# A nanobody against ribulose-phosphate 3-epimerase, mutation by mutation

## The starting design

The target is a bacterial ribulose-phosphate 3-epimerase, and the binder is a nanobody (VHH). All structures and binding outcomes here are computed predictions, with no affinity measurements behind them.

Target sequence: MLNSKILIAPSILSADFSDLKNEIKKVEDAGADWIHVDVMDGSFVPNITIGAPVVKCIRKITKLPLDVHLMIVDPDKHIKDFASAGADIITVHAEACKHLQRTLALIKEFGCKAGVSFNPHTPVDLLKYVLEIVDLVLLMTVNPGFGGQTFISSVVPKISEVKKMFQDANLTEKYIEVDGGINTNTAPIVRSAGANVLVAGNAIYGLKTQSEIQQTINKMKA

Starting nanobody: QVQLQESGGGLVQPGGSLRLSCAASGSSSIFYSMGWYRQVPGKERELVATIADSGSTYFADSARGRFTISRGNAKNTVYLQMNNLKPEDTAVYYCWSEGKDPGQFKTWGQGTQVTVSS

Computed backbone of the complex, before any changes:
């Protein structure tokens, strides 16, 4: 079994961008473990969101790990900028990498944890060739590009598949992250399958009070 | 827990040289990479140089050709040799290291002041 303390990573995609300082402090004070930052370029996904300059601002606001998710084409061109901006984790999509092993190594050369993400339809078989270098696997449980989508339950077996790959290789300190439709109803499903980092957007930022957010975070960790 | 101890900063005249050292202690973790950032007061941190476990190096354009980075024989020490120093190199220089364990995020030193002035 992976040693899994369950971590909650609120996605600021669902936050008020005009008030990021307060939005980040709100979830940090409520017990969030990481801050998940969704970077979209309008080419890999339909939306454009935020770049390294915004990550640089976020770094000044919080000491929490910055979990930067690059939904962009040609990610190698941008890794230096996100690392310099203060990212702790940089996750690239397997579908965007011609040379995944090289890209993961490049992330680590800049002092960041290296993540690889898979869209719902993408098999995880290639992980067997990068299993040791990767720090984090992100399994999208919705198609990336928009918040507020419904959880795609057919991805759940993929979570267990990745967990088994790590267990068979005795790589017990790795992260298995899920993003998309995660809330108090879906969290038990993905935890049971082996996810240990849960990204939640509207399920957290749709709540009115810090107390409600804290209760939701605690329930998703249960 | 990794602890980083920097040394070698100080005051130097333009055109001079300094060698910064950074020793890592505490954790038994093997490092993927180590490196240096710098920060001028009122400005953002700037990546200066990195060195990976493989020996691969990277340098910011501002450091290219003037600075070199190396790891000590013990593997837990990184050095930044800074030559032909300019007033623009005046900054606090921070060492960092990245452990191989996924939960062991980048660790920073306290910084060492480099001042280049006549």
């Amino acid at each position: 079994m992976l040693n899994s303390k369950i971590l909650i990573a609120p996605s600021i995609l669902s936050a008020d961008f005009s008030d990021l300082k307060n939005e980040i402090k709100k979830v940090e004070d409520a017990g969030a473990d990481w801050i998940h930052v969704d970077v979209m370029d309008g080419s890999f996904v339909p939306n454009i969101t935020i770049g390294a300059p915004v990550v640089k601002c976020i770094r000044k606001i919080t000491k929490l790990p910055l979990d930067v998710h690059l939904m962009i084409v040609d990610p190698d061109k941008h890794i230096k900028d996100f690392a310099s901006a203060g990212a702790d984790i940089i996750t690239v999509h397997a579908e965007a990498c011609k040379h995944l092993q090289r890209t993961l190594a490049l992330i680590k050369e800049f002092g960041c944890k290296a993540g690889v993400s898979f869209n719902p339809h993408t098999p995880v078989d290639l992980l067997k060739y990068v299993l040791e270098i990767v720090d984090l696997v992100l399994l999208m449980t919705v198609n990336p590009g928009f918040g507020g989508q419904t959880f795609i339950s057919s991805v759940v077996p993929k979570i267990s598949e990745v967990k088994k790959m790590f267990q068979d290789a005795n790589l017990t300190e790795k992260y298995i992250e899920v993003d998309g439709g995660i809330n108090t109803n879906t969290a038990p499903i993905v935890r049971s399958a082996g996810a240990n980092v849960l990204v939640a957007g509207n399920a957290i930022y749709g709540l009115k009070t810090q107390s409600e957010i804290q209760q939701t975070i605690n329930k998703m960790k249960a | 827990q990794v602890q980083l101890q920097e040394s070698g900063g100080g005051l130097v005249q333009p055109g001079g040289s300094l060698r910064l050292s950074c020793a890592a202690s505490g954790s038994s973790s093997i490092f993927y990479s180590m490196g240096w950032y710098r920060q001028v007061p009122g400005k953002e941190r700037e990546l200066v140089a990195t060195i990976a476990d493989s020996g691969s190096t990277y340098f910011a354009d501002s450091a290219r050709g003037r600075f070199t980075i190396s790891r000590g024989n013990a593997k837990n020490t990184v050095y930044l040799q800074m030559n032909n120093l300019k007033p623009e190199d005046t900054a606090v220089y921070y060492c960092w290291s990245e452990g191989k364990d996924p939960g062991q995020f980048k660790t920073w030193g306290q910084g060492t002041q480099v001042t280049v002035s006549s």

Residues are numbered sequentially along each chain, not by an antibody scheme.

The nanobody sits across a helix end and the neighboring loop and strand of the target. From CDR1, Tyr32 and Ser33 meet target Lys108 and Glu109. Target Phe110 is surrounded by the binder's Leu47, Tyr58 and Trp96, while framework Glu44 forms salt bridges with target Lys56 and Lys60. CDR3 runs past target Lys113 and sets its Phe105 against target Trp34, Pro65, Asp88, Ile89 and Lys113.

Each trial modifies the working design, the best so far, and is compared with it.

## Trial 1: F105Y

F105Y is expected to be a much weaker binder. The binder's Phe105 lies in a largely hydrophobic patch that includes target Trp34, Pro65 and Ile89, and the tyrosine variant cannot be placed reliably on the target. Only a hydroxyl has been added, which suggests that the patch lacks room for it or cannot offer it a hydrogen bond.

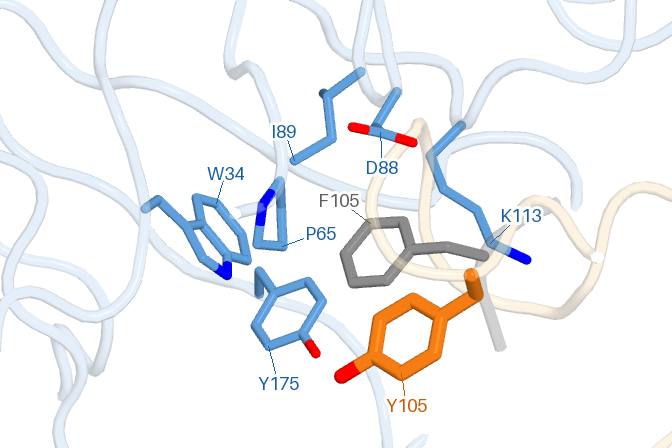
F105Y overlaid on the earlier pose near target Trp34, Pro65 and Ile89, with the old side chain gray, the new one orange and target residues blue. Dashes in these pictures mark polar contacts in a single prediction; the text goes by what most predictions agree on, which may be fewer bonds.

## Trial 2: Y32F+E98Y+G99N+G103Q

Predicted binding is greatly reduced by Y32F+E98Y+G99N+G103Q. Beforehand, binder Tyr32 rests against target Lys108, Glu98 and Gly99 engage target Lys113, and Gly103 grazes target Tyr175. Replacing both glycines could restrict the shapes open to CDR3, but the variant has no dependable binding mode, and no single mutation can be blamed.

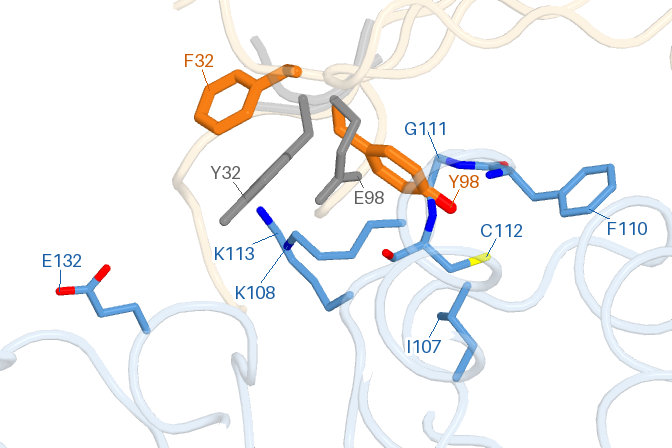
E98Y and Y32F overlaid on the earlier pose, near target Lys108, Phe110 and Lys113.

## Trial 3: Y58E+K100S+P102I+F105I

Y58E+K100S+P102I+F105I gives a far poorer predicted binder. It removes the Tyr58 ring from target Lys80 and Phe110, the Pro102 ring from target Tyr175, and the Phe105 ring from its patch; Lys100 has no lasting contact to lose. The variant's placement is uncertain, plausibly because so much nonpolar contact changes at once.

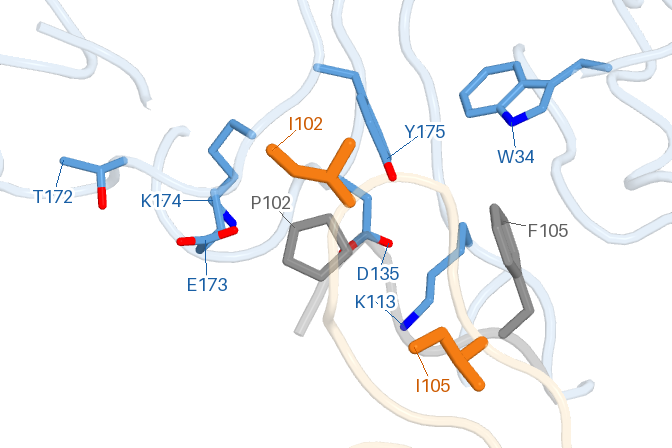
P102I and F105I overlaid on the earlier pose, near target Trp34, Lys113 and Tyr175.

## Trial 4: T50V+G99E

T50V+G99E is computed to be highly unfavorable. Binder Thr50 only brushes target Glu109, and Gly99 bonds to target Lys113 through its backbone. No convincing complex emerges for the variant. The new Glu99 would add negative charge beside the binder's own Glu98, but the contacts do not reveal which mutation is responsible.

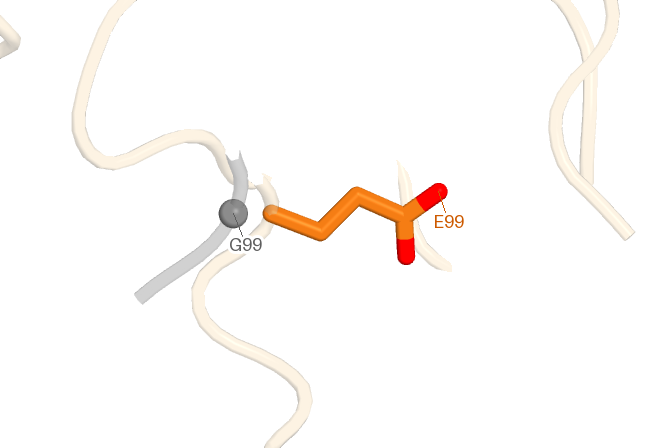
Close-up of G99E, with no target residue near enough to be drawn.

## Trial 5: K106Y

K106Y is expected to reduce affinity sharply. Binder Lys106 lies against target Gly111, and with tyrosine there the nanobody finds no well-defined position. A rigid, uncharged ring may suit this spot less than a flexible, positive side chain.

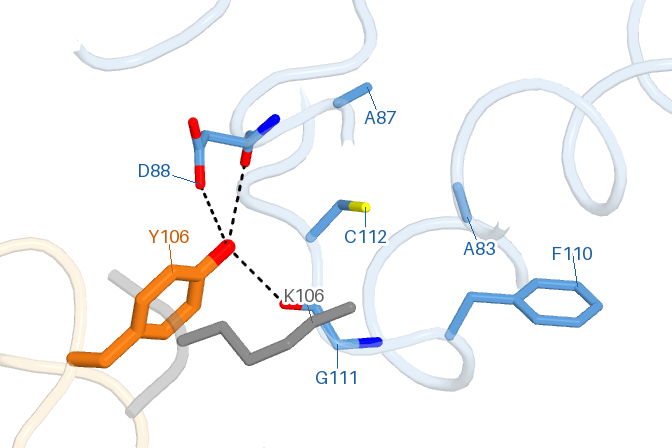
K106Y near target Ala83, Ala87, Phe110 and Gly111.

## Trial 6: S33R+P102W+Q104F+F105D

With S33R+P102W+Q104F+F105D, predicted binding is severely reduced. Ser33 loses the hydroxyl suited to bonding with the backbone of target Lys108, and large rings replace Pro102, by target Tyr175, and Gln104, by target Lys113. The resulting complex is too uncertain to read. Asp105 is one suspect, since it would put a negative charge in a hydrophobic patch beside target Asp88.

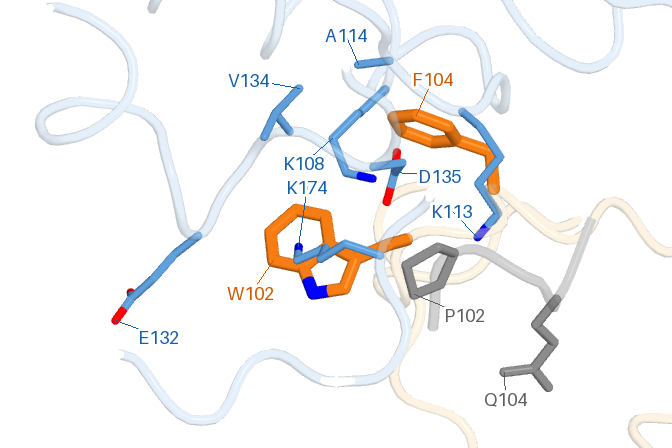
P102W and Q104F overlaid on the earlier pose, near target Lys113, Asp135 and Lys174.

## Trial 7: G99F

G99F is a better predicted binder. Position 99 keeps its backbone hydrogen bond to target Lys113, and the ring adds no steady contact, so the contacts do not explain the gain. Replacing a flexible glycine may steady the loop, although Asn99 and Glu99 appear in unfavorable combinations. G99F enters the working design.

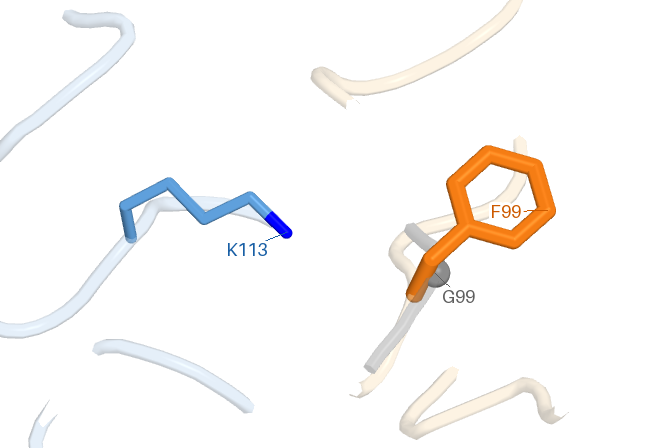
G99F beside target Lys113.

## Trial 8: E98L+K106R

E98L+K106R is expected to enhance affinity. Binder Glu98 has a salt bridge with target Lys113 but also sits near the like charge of target Asp135. Leu98 gives up both and nestles against target Lys108, Gly111 and Lys113. Arg106 stays beside target Gly111 and adds hydrogen bonds to the backbone of target Ala83, Ala87 and Phe110, a natural role for a guanidinium group facing carbonyl oxygens.

There are costs: Phe99 loses its backbone bond, and Pro102 leaves target Asp135 and Lys174. Either mutation could account for the net gain, and both are kept.

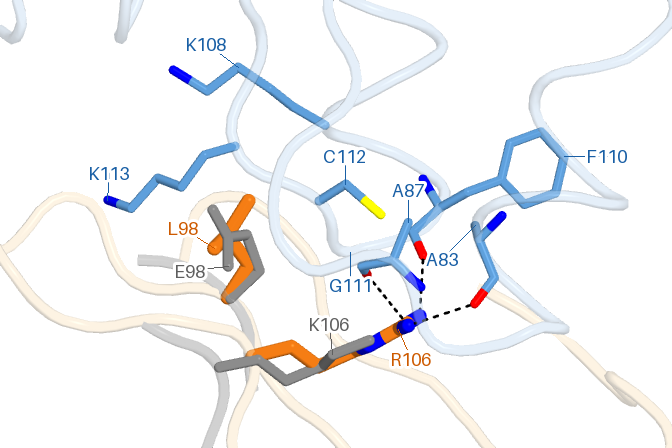
E98L and K106R with target Ala83, Ala87, Lys108, Phe110 and Lys113.

## Trial 9: L98Y+D101E

L98Y+D101E is expected to be a far weaker binder. Tyr98 retains the leucine's contacts, reaches target Cys112 and hydrogen-bonds to target Asp135. However, Asp101's backbone bond to target Lys113 disappears with Glu101. That loss may outweigh the new contacts, or the ring may be too bulky. The working design stays as it is.

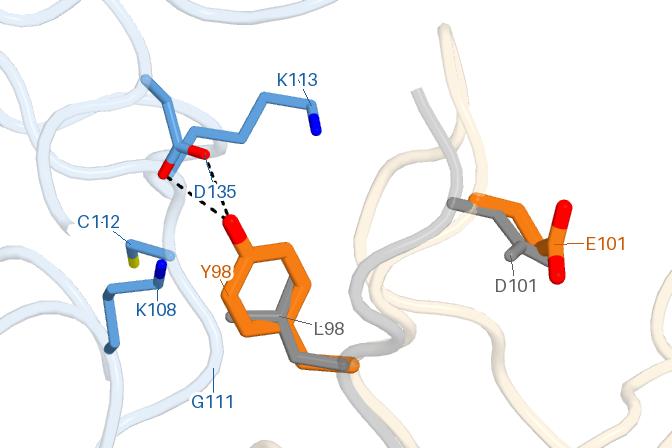
L98Y and D101E with target Lys108, Cys112, Lys113 and Asp135.

## Trial 10: F99P

Predicted binding is improved by F99P. Phe99 by now hardly reaches target Lys113, whereas Pro99 restores the backbone hydrogen bond. Leu98 also gains target Cys112 and Pro102 regains target Lys174, though Asp101 comes close to the like charge of target Glu173. Proline probably holds the loop in a shape that fits the target strand, and it is carried forward.

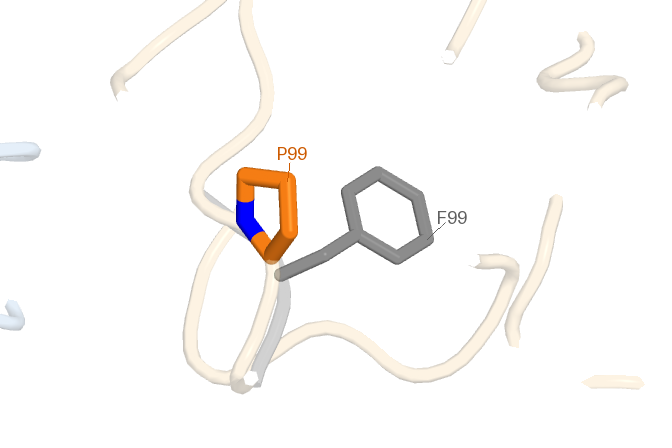
Close-up of F99P, with no target residue within drawing range.

## Trial 11: Y32W+Y58L+D101E+Q104G

Y32W+Y58L+D101E+Q104G is computed to be strongly unfavorable. Trp32 still meets target Lys108, and Gly104 preserves the backbone bond to target Lys113. Leu58 keeps target Phe110 but loses Lys80. Glu101 again lacks its backbone bond to Lys113, Pro99 loses its own, and Pro102 slips off target Lys174.

A new bond from framework Tyr37 to the backbone of target Ala83 does not compensate. The repeated loss casts suspicion on Glu101, although it is never tested alone.

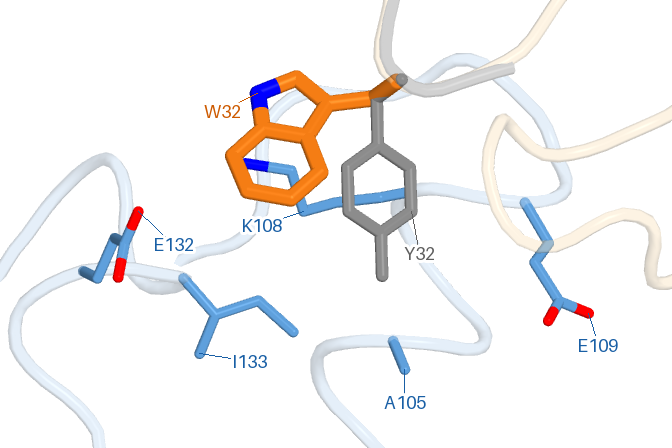
Y32W near target Ala105, Lys108 and Glu109.

## Trial 12: K100T

K100T leaves predicted binding essentially unchanged. Lysine and threonine both merely skim target Lys113 and Asp135, so this side chain seems to contribute little. The working design retains Lys100.

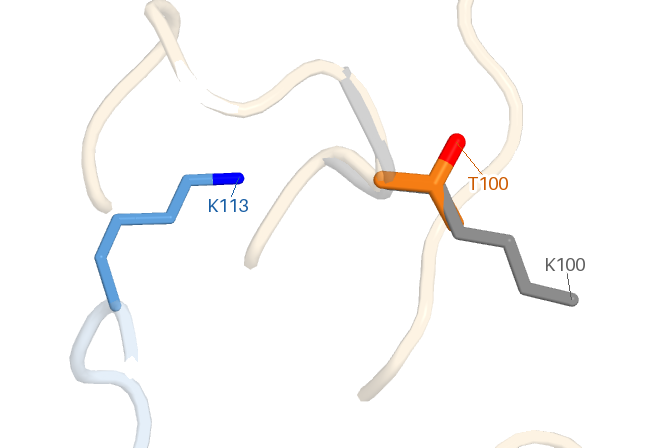
K100T beside target Lys113.

## Trial 13: I30P+S56T+D101H+Q104E

I30P+S56T+D101H+Q104E is expected to be a stronger binder. His101 keeps the backbone bond to target Lys113 and replaces a likely repulsion from target Glu173 with a hydrogen bond and close contact. Thr56 settles against target Glu109, which serine only grazes, and Pro102 reaches target Tyr175.

Glu104 maintains its backbone bond to Lys113, while position 30 remains off the interface. His101 offers the clearest chemical explanation, but its share is not isolated. All four mutations join the working design.

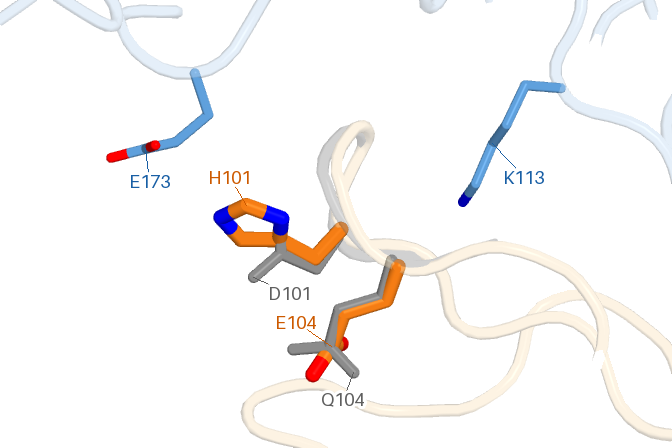
D101H and Q104E with target Lys113 and Glu173.

## Trial 14: Y32L+T50S+Y58G+K100H

Y32L+T50S+Y58G+K100H is a poorer predicted binder. Leu32 still touches target Lys108, Ser50 contacts target Glu109, and His100 adds a backbone bond to target Lys113. Gly58, however, abandons target Lys80 and Phe110, Leu47 also loses Lys80, and Ser33 loses its bond to Lys108.

The framework rearranges, with Tyr37 switching from target Ser84 to Phe110 and the Arg45 backbone bonding to Ser84. Removing the Tyr58 ring plausibly unsettles this side of the interface. None of these mutations is kept.

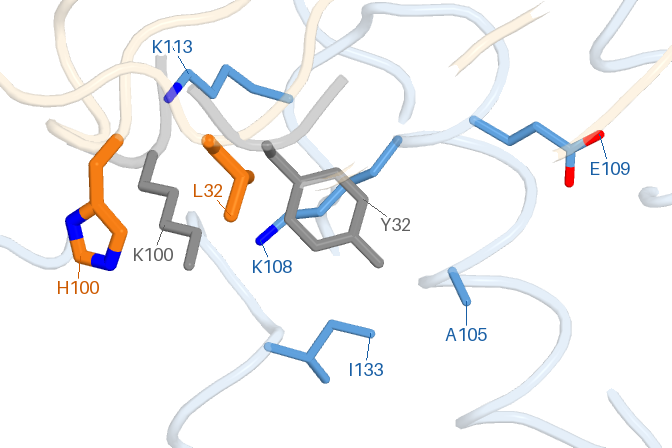
Y32L and K100H with target Lys108, Glu109 and Lys113.

## Trial 15: Y32H+S33P+L98F+F105L

Y32H+S33P+L98F+F105L is expected to reduce affinity greatly. It alters Tyr32 and Ser33 at target Lys108, enlarges Leu98 beside target Gly111 and Cys112, and shrinks Phe105 in its hydrophobic patch. With no trustworthy model of this complex, the effects cannot be separated.

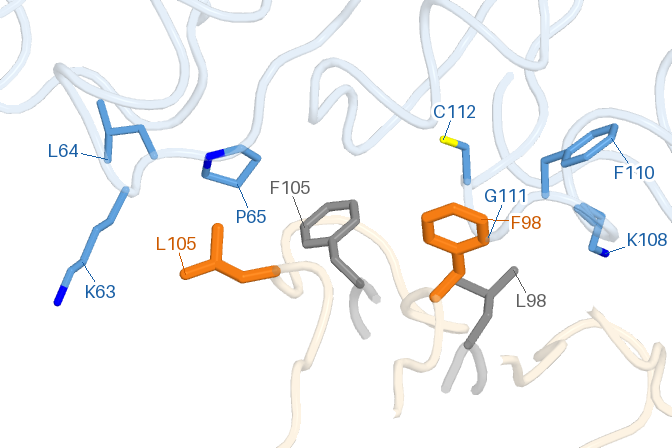
L98F and F105L overlaid on the earlier pose, near target Pro65, Lys108 and Gly111.

## The final design

The best design comes from trial 13 and carries I30P+S56T+E98L+G99P+D101H+Q104E+K106R. It is a far better predicted binder than the start, with a confidently modelled interface.

Final nanobody: QVQLQESGGGLVQPGGSLRLSCAASGSSSPFYSMGWYRQVPGKERELVATIADSGTTYFADSARGRFTISRGNAKNTVYLQMNNLKPEDTAVYYCWSLPKHPGEFRTWGQGTQVTVSS

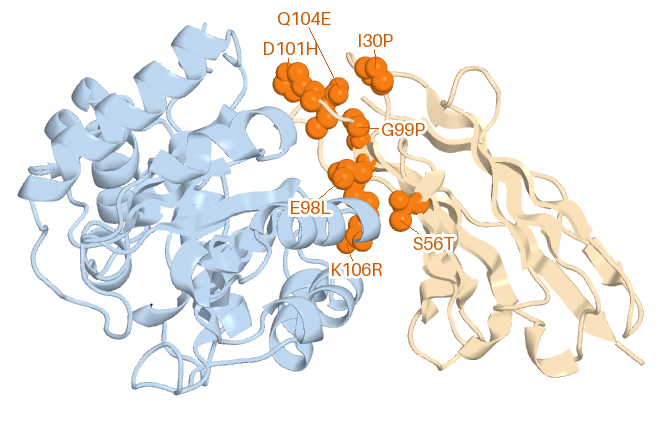
The final complex, with the target pale blue, the binder pale orange and side chains that differ from the start as orange spheres.

## What this target wants from a binder

The predictions favor a CDR3 whose backbone bonds to target Lys113 through positions 99, 101 and 104, with proline at 99 to shape the loop. They favor phenylalanine at 105 against target Trp34, Pro65 and Ile89. Support for leucine at 98, histidine at 101 facing target Glu173, and arginine at 106 reaching the target backbone comes from combined mutations.

Around this core, the favored design keeps Leu47, Tyr58 and Trp96 on target Phe110, Tyr32 and Ser33 at target Lys108, and Pro102 near target Tyr175. The starting salt bridges from Glu44 and Glu98 are absent from the final interface.

The predictions argue most directly against tyrosine at 105 or 106. More tentatively, they disfavor other replacements of Phe105, aromatic rings at 98, glutamate at 101 and loss of the ring at 58.